# Side-chain changes in a minibinder for a bacterial protein-tyrosine-phosphatase

The target is a protein-tyrosine-phosphatase from Enterobacteriaceae. Its site combines strand residues with neighbouring helices and loops, and the 70-residue binder meets it mainly through its first helix and second strand. Every effect reported here is computed from a predicted interface, so neither structures nor outcomes are measured.

Target sequence: MAQLKFNSILVVCTGNICRSPIGERLLRKRLPGVKVKSAGVHGLVKHPADATAADVAANHGVSLEGHAGRKLTAEMARNYDLILAMESEHIAQVTAIAPKSAGRQCCLGNGWNRKRSGSLS

Starting binder: VSEYRLEVPLSPESVEILRIVREVAREIGAFRPGVPAQWVVNFRDDDGEVIARIDRIDLDTGTITLVFDQ

Here is the predicted structure of the unmutated complex.
Amino acid sequence: MAQLKFNSILVVCTGNICRSPIGERLLRKRLPGVKVKSAGVHGLVKHPADATAADVAANHGVSLEGHAGRKLTAEMARNYDLILAMESEHIAQVTAIAPKSAGRQCCLGNGWNRKRSGSLS
Amino acid sequence: VSEYRLEVPLSPESVEILRIVREVAREIGAFRPGVPAQWVVNFRDDDGEVIARIDRIDLDTGTITLVFDQ
Repeated sequence: MAQLKFNSILVVCTGNICRSPIGERLLRKRLPGVKVKSAGVHGLVKHPADATAADVAANHGVSLEGHAGRKLTAEMARNYDLILAMESEHIAQVTAIAPKSAGRQCCLGNGWNRKRSGSLS
Repeated sequence: VSEYRLEVPLSPESVEILRIVREVAREIGAFRPGVPAQWVVNFRDDDGEVIARIDRIDLDTGTITLVFDQ
């Protein structure tokens, strides 16, 4: 049975200048062997982190210096093992941006065994 | 409806990573009380296609529930 691996994490929020930069830097500090980046569903491309967010981050022991906002793309979403979304709406938006979650087709090579009867269409 | 769920055991390394992720998510969620951070897992085949989402993580039993969309 294959084991899950979490070698890369993408933190997603709306603008990628407030919450997700904080999450990115906290996770990167606490998981040094893991690739951690962030993006926004409506990302403010190349914008620095919000000043208030930087203050919050500093209170948690991390700097947001050097942060440049990014807009979430389908390619980004595919390149990370774990996506941490800040709100439930972001989950739906990430799913819509990613290529089809055609799990039945994609699962054939992974060896996963499903127990449900074959009511597939 | 063809939505499938699969419970998968987590390695000790994965449990620790997810515990830290949960801790950070809670810290960030403090900015919006009552709206917890959400998860998405991209299980990818050899071609990089997304094949499952997380329904639930149980760090006490070291298991994760995956959902495969129709």

Each candidate is made from the incumbent, the best design so far. All changes are to the binder, and they come in groups, so explanations are inferences.

## 1. L10F and E27D

Binder L10 grazes target L4 and F6, and E27 forms a salt bridge with target R30. When these changes go in, predicted affinity falls. F10 packs against L4 and F6, but the binder shifts and the bridge disappears, perhaps because aspartate is too short to reach.

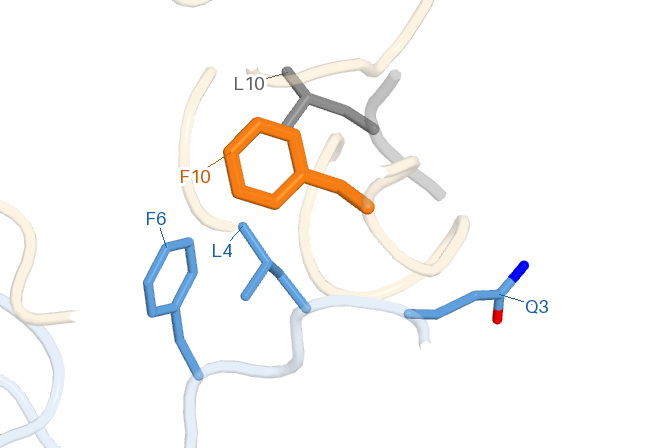
L10F near target Q3, L4 and F6, with the old side chain gray, the new one orange and target residues blue. In every panel, a dashed line is a polar contact in that particular model; some don't hold up in repeat predictions, and the text doesn't count them.

## 2. P9R, A37P and I51L

Binder P9 rests on target M1, while A37 and I51 have no lasting contact. This candidate is the stronger predicted binder and becomes the incumbent. In a shifted pose, L51 reaches target A98, while R9 and P37 make no steady contact. Added nonpolar packing may contribute.

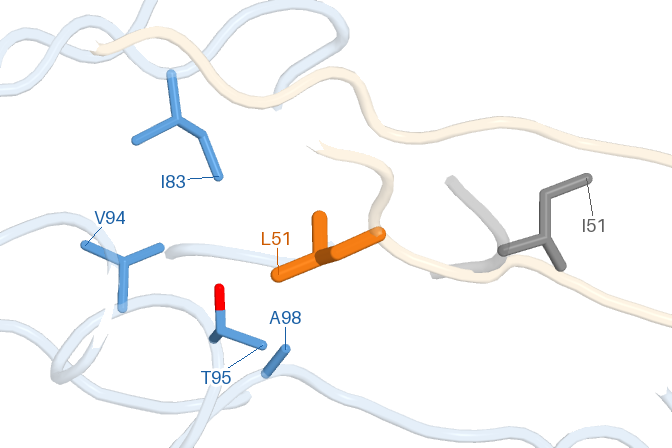
I51L near target I83, V94, T95 and A98, with the old binder overlaid on the new pose.

## 3. N42Q, D47N and D69E

Binder N42 hydrogen-bonds to the backbones of target A77, Y80 and D81. D47 grazes target R104, and D69 has a backbone hydrogen bond to target Q105. Given these changes, predicted binding drops. Q42 only brushes D81 and target S101, and N47 and E69 lose contact. The longer amide probably misplaces the hydrogen-bonding groups.

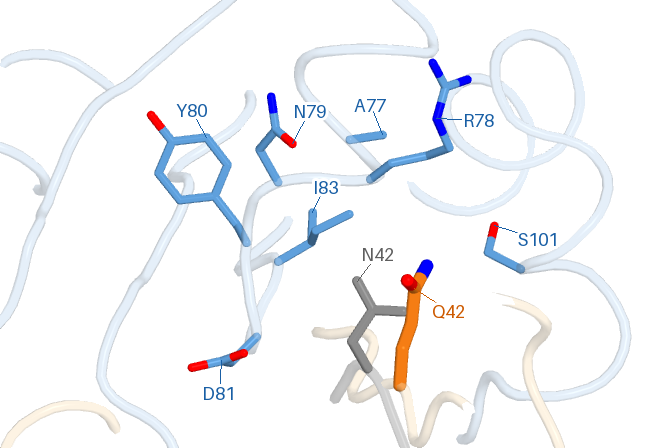
N42Q near target A77, R78, Y80 and D81.

## 4. R9P, I20V, Q38S and L59F

Binder I20 packs on target R30 and L31, and Q38 bonds to the backbone of target A85, while R9 and L59 lack steady partners. Relative to the incumbent, the modelled interaction is neither stronger nor weaker, and the changes are dropped. V20 and S38 preserve those contacts, which suggests that smaller residues suffice. P9 gains a backbone bond to target L4 without net benefit.

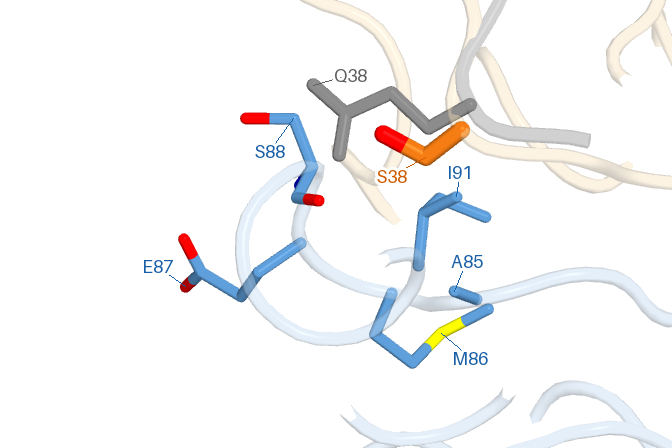
Q38S near target A85, E87, S88 and I91.

## 5. F43E, R44A and D46N

Binder F43 packs on target L4 and L120, R44 forms a salt bridge with target D81, and D46 has no partner. With these changes in place, predicted affinity falls. E43 keeps only L4, and A44 loses the bridge. Both the missing ion pair and a charge beside leucine are plausible costs.

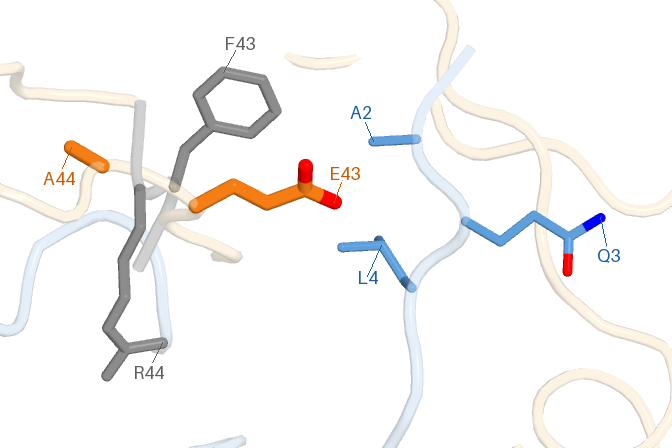
F43E and R44A with target A2, Q3 and L4, the old binder overlaid on the new pose.

## 6. Y4W, I28L, D47H and E49L

Binder I28 packs on target I22 and M86, D47 grazes target R104, and E49 has a backbone hydrogen bond to target S101. Y4 makes no steady contact. The variant is predicted to bind about as well as the incumbent, which stays. L28 keeps the same partners, W4 reaches target L108, and L49 meets target R78. Packing lost elsewhere may offset these gains.

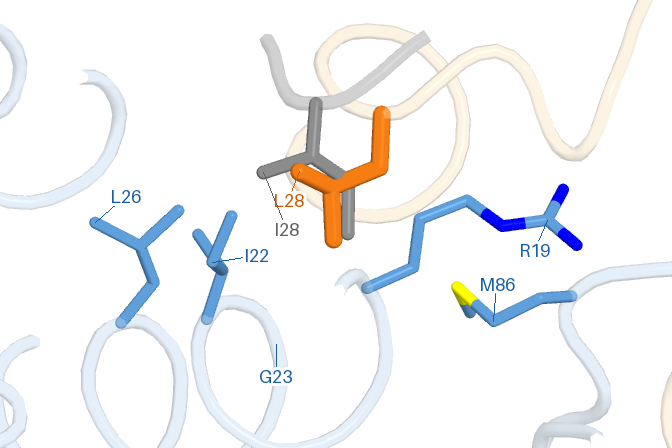
I28L near target I22, G23, L26 and M86.

## 7. I17M and L66Y

Binder I17 packs on target F6 and L31, and L66 brushes target L4. Predicted binding drops with this pair. M17 adds target I9 and Y66 packs on L4, but the pose shifts and binder V8 and S14 lose packing on L4 and F6. The longer side chains may displace their neighbours.

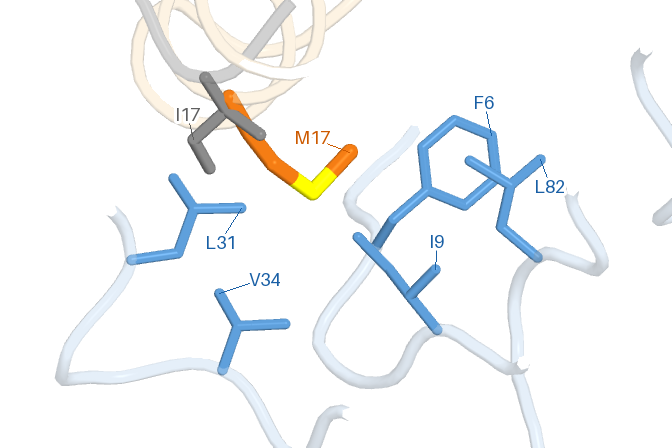
I17M near target F6, I9, L31 and V34.

## 8. V21I, I28A, R53S and Q70E

Binder V21 sits against target L27, L82 and L84, and I28 against target I22 and M86. R53 grazes target I91, and Q70 touches target G109. These changes make the modelled interaction far weaker. A28 scarcely reaches M86, I21 trades L82 for target I9, and E70 loses contact. Crowding at position 21 and a gap at 28 could both contribute.

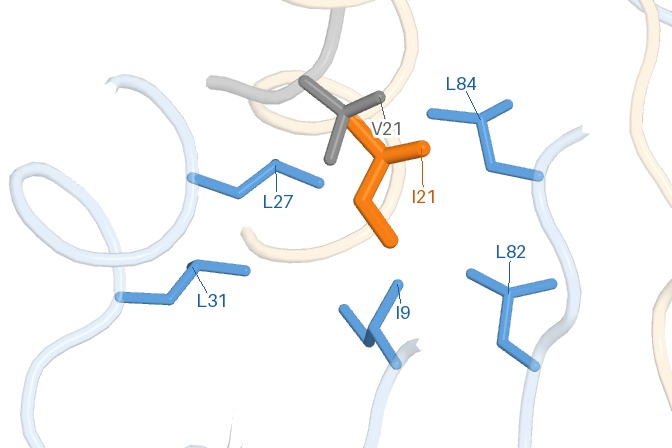
V21I near target I9, L27, L82 and L84.

## 9. V21A and I28L

Binder V21 again starts against target L27, L82 and L84, and I28 against target I22 and M86. When this pair goes in, predicted affinity rises, and both changes are kept. A21 touches the target only lightly, L28 adds target G23, and binder R9 and S11 gain backbone bonds to target L4. Less bulk at 21 may let the helix settle, since I28L brought no net gain with other changes in candidate 6.

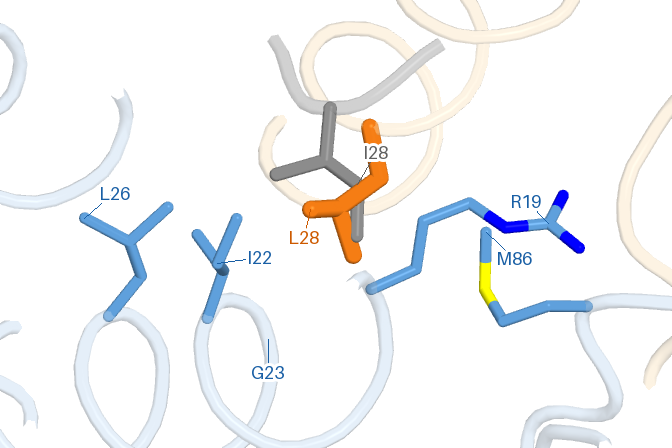
I28L near target I22, G23 and M86.

## 10. S14Y, V40L and F68V

Binder S14 hydrogen-bonds to the backbone of target F6, V40 pairs with target I83 and packs on I91, and F68 touches target W112. This candidate is neither stronger nor weaker in prediction and is set aside. L40 keeps the pairing and adds target V94, while Y14 adds target L4. Losing the F6 bond and the W112 contact may cancel the extra packing.

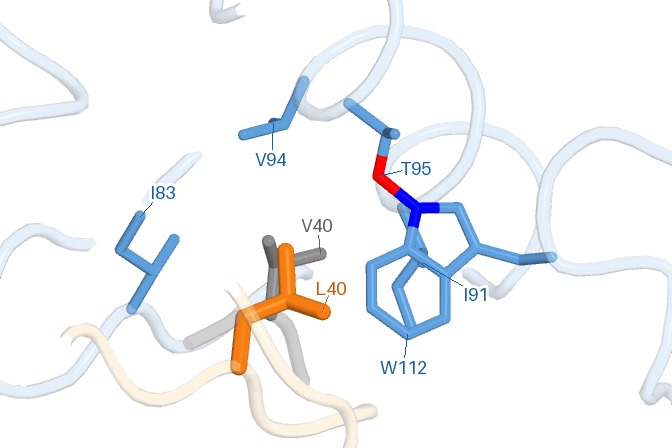
V40L near target I83, I91 and V94.

## 11. V1Q, I20E and Q38P

Binder V1 has no partner, I20 packs on target R30 and L31, and Q38 bonds to the backbone of target A85 while touching S88 and I91. Predicted binding rises, giving a new incumbent. E20 keeps the same partners. P38 retains the backbone bond and packs along target A85, E87, S88 and I91. Its ring may stiffen the loop leading into the second strand.

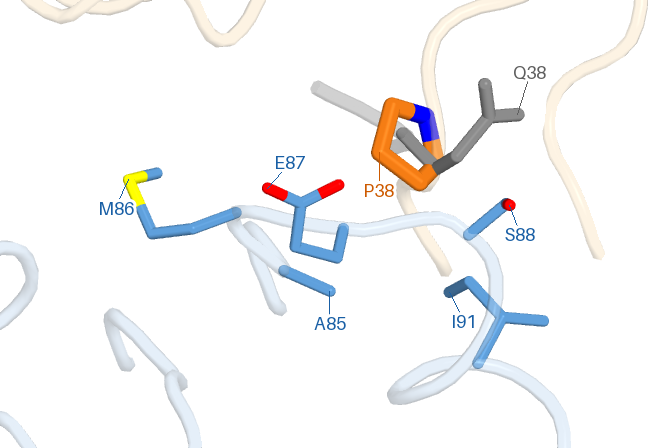
Q38P near target A85, E87, S88 and I91.

## 12. P12Y, P38I and W39Y

Binder P12 grazes target Q3, P38 bonds to target A85, and W39 packs on target L84. Relative to the incumbent, the modelled interaction is far weaker. Y12 and I38 have no steady contact, and Y39 moves to target I91. Losing the backbone bond and the large ring on L84 probably unseats this end of the strand.

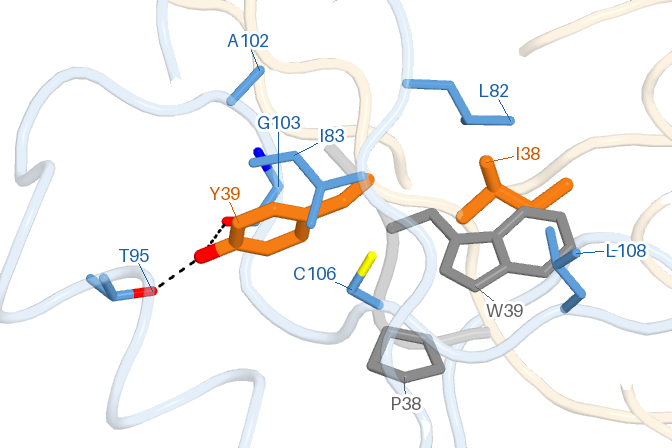
P38I and W39Y with target L82, I83 and T95, the old binder overlaid on the new pose.

## 13. I17H, L51K, R53I and I64V

Binder I17 packs on target F6, I9, L31 and V34, L51 on target V94 and A98, and R53 on target I91. I64 brushes target L4 and F6. With these changes, predicted affinity falls. H17 gains a hydrogen bond to the F6 backbone but loses I9, and K51 loses V94. Polar groups likely suit these nonpolar patches poorly.

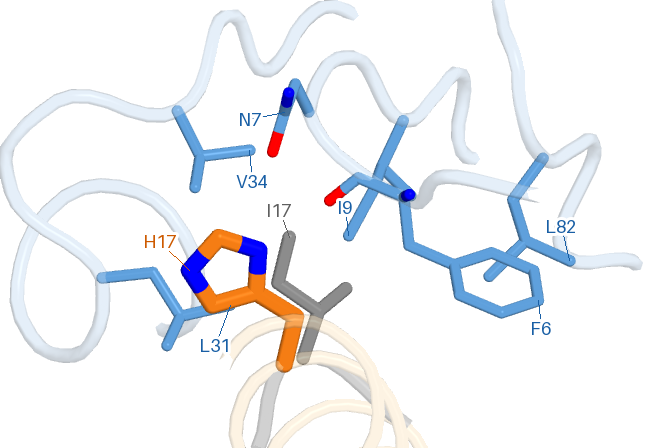
I17H near target F6, I9, L31 and V34.

## 14. E13R, F43Y, E49Q and I54V

Binder F43 packs on target L4 and W112, E49 grazes target R78, I54 grazes target L82, and E13 has no partner. The variant is the stronger predicted binder and replaces the incumbent. R13 and Q49 hydrogen-bond to the backbones of target P32 and R78, respectively, and Y43 packs on target A2, L4 and L120. The new bonds and the repacked ring may share the credit.

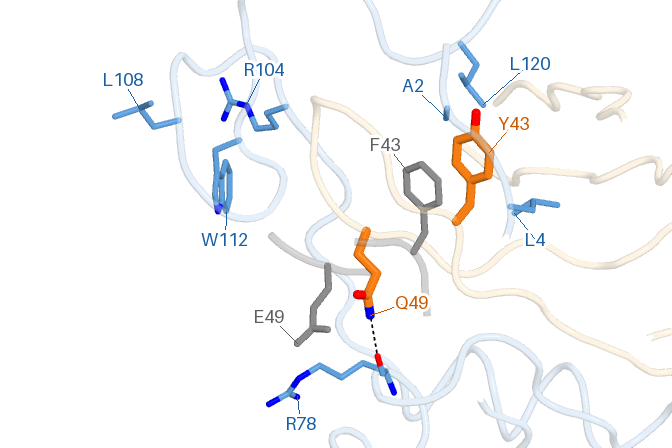
F43Y and E49Q near target A2, L4, R78 and L120.

## 15. L10F, Y43R and D46G

Binder L10 brushes target F6, Y43 packs on target A2, L4 and L120, and D46 has no partner. Given these changes, predicted binding drops. F10 packs on L4 and F6, but R43 loses all steady contact. As in candidate 5, replacing this ring with a charged residue is a likely cost.

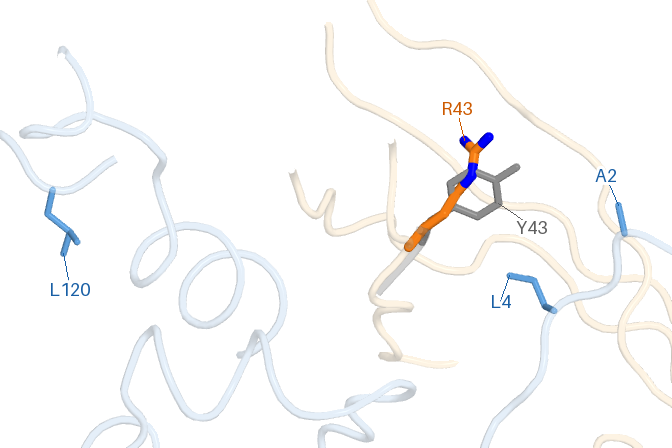
Y43R near target A2, L4 and L120.

## 16. E20R, A21I, V40T and F68W

Binder E20 packs on target L31, A21 lightly touches target L27, L82 and L84, and V40 pairs with target I83. F68 has no steady partner. These changes make the modelled interaction far weaker. The binder adopts a different pose, with T40 bonding to target A102 and Q105 instead of I83. Isoleucine at 21, also present in candidate 8, may be too bulky for the original arrangement.

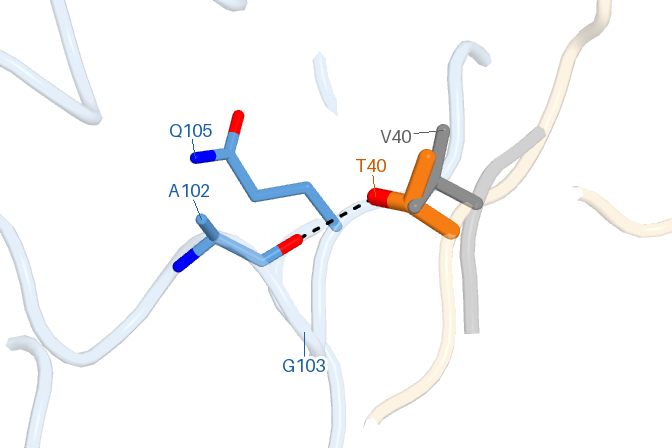
V40T near target A102, G103 and Q105, with the old binder overlaid on the new pose.

## The best design

Candidate 14 is the best overall, carrying the changes from candidates 2, 9 and 11 along with its own. It is predicted to bind far better than the start, with a confidently modelled interface.

Final binder: QSEYRLEVRLSPRSVEILREAREVARELGAFRPGVPPPWVVNYRDDDGQVLARVDRIDLDTGTITLVFDQ

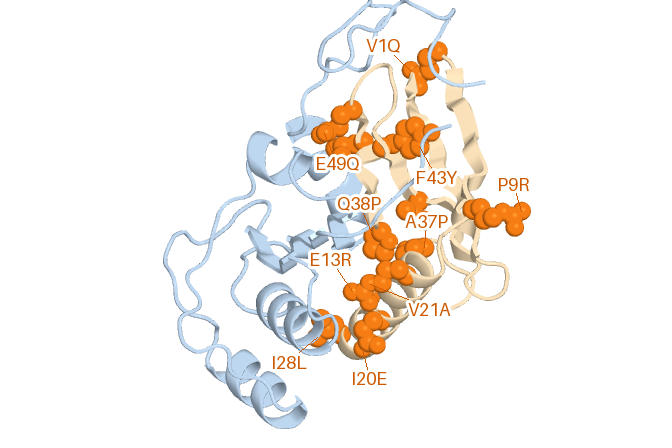
The final complex, with the target pale blue, the binder pale orange and side chains that differ from the start as orange spheres.

## What the target wants

The predictions favor a binder strand whose positions 38, 40 and 42 pair with the backbones of target A85, I83 and D81. The favored side chains are proline at 38, tryptophan at 39, a nonpolar residue at 40 and asparagine at 42. An aromatic ring at 43 covers target L4 and L120, and arginine at 44 pairs with target D81.

On the binder helix, they favor isoleucine at 17 against target F6 and L31, a small residue at 21, glutamate at 27 for target R30, and leucine or isoleucine at 28 against target I22 and M86. At the rim, binder R13 and Q49 bond to the target backbone, and L51 covers target V94 and A98.

Bulk at 21, charge at 43 or 51, a truncated side chain at 28 and altered reach at 27 or 42 all accompany weaker predicted binding and are best avoided, although none is tested alone.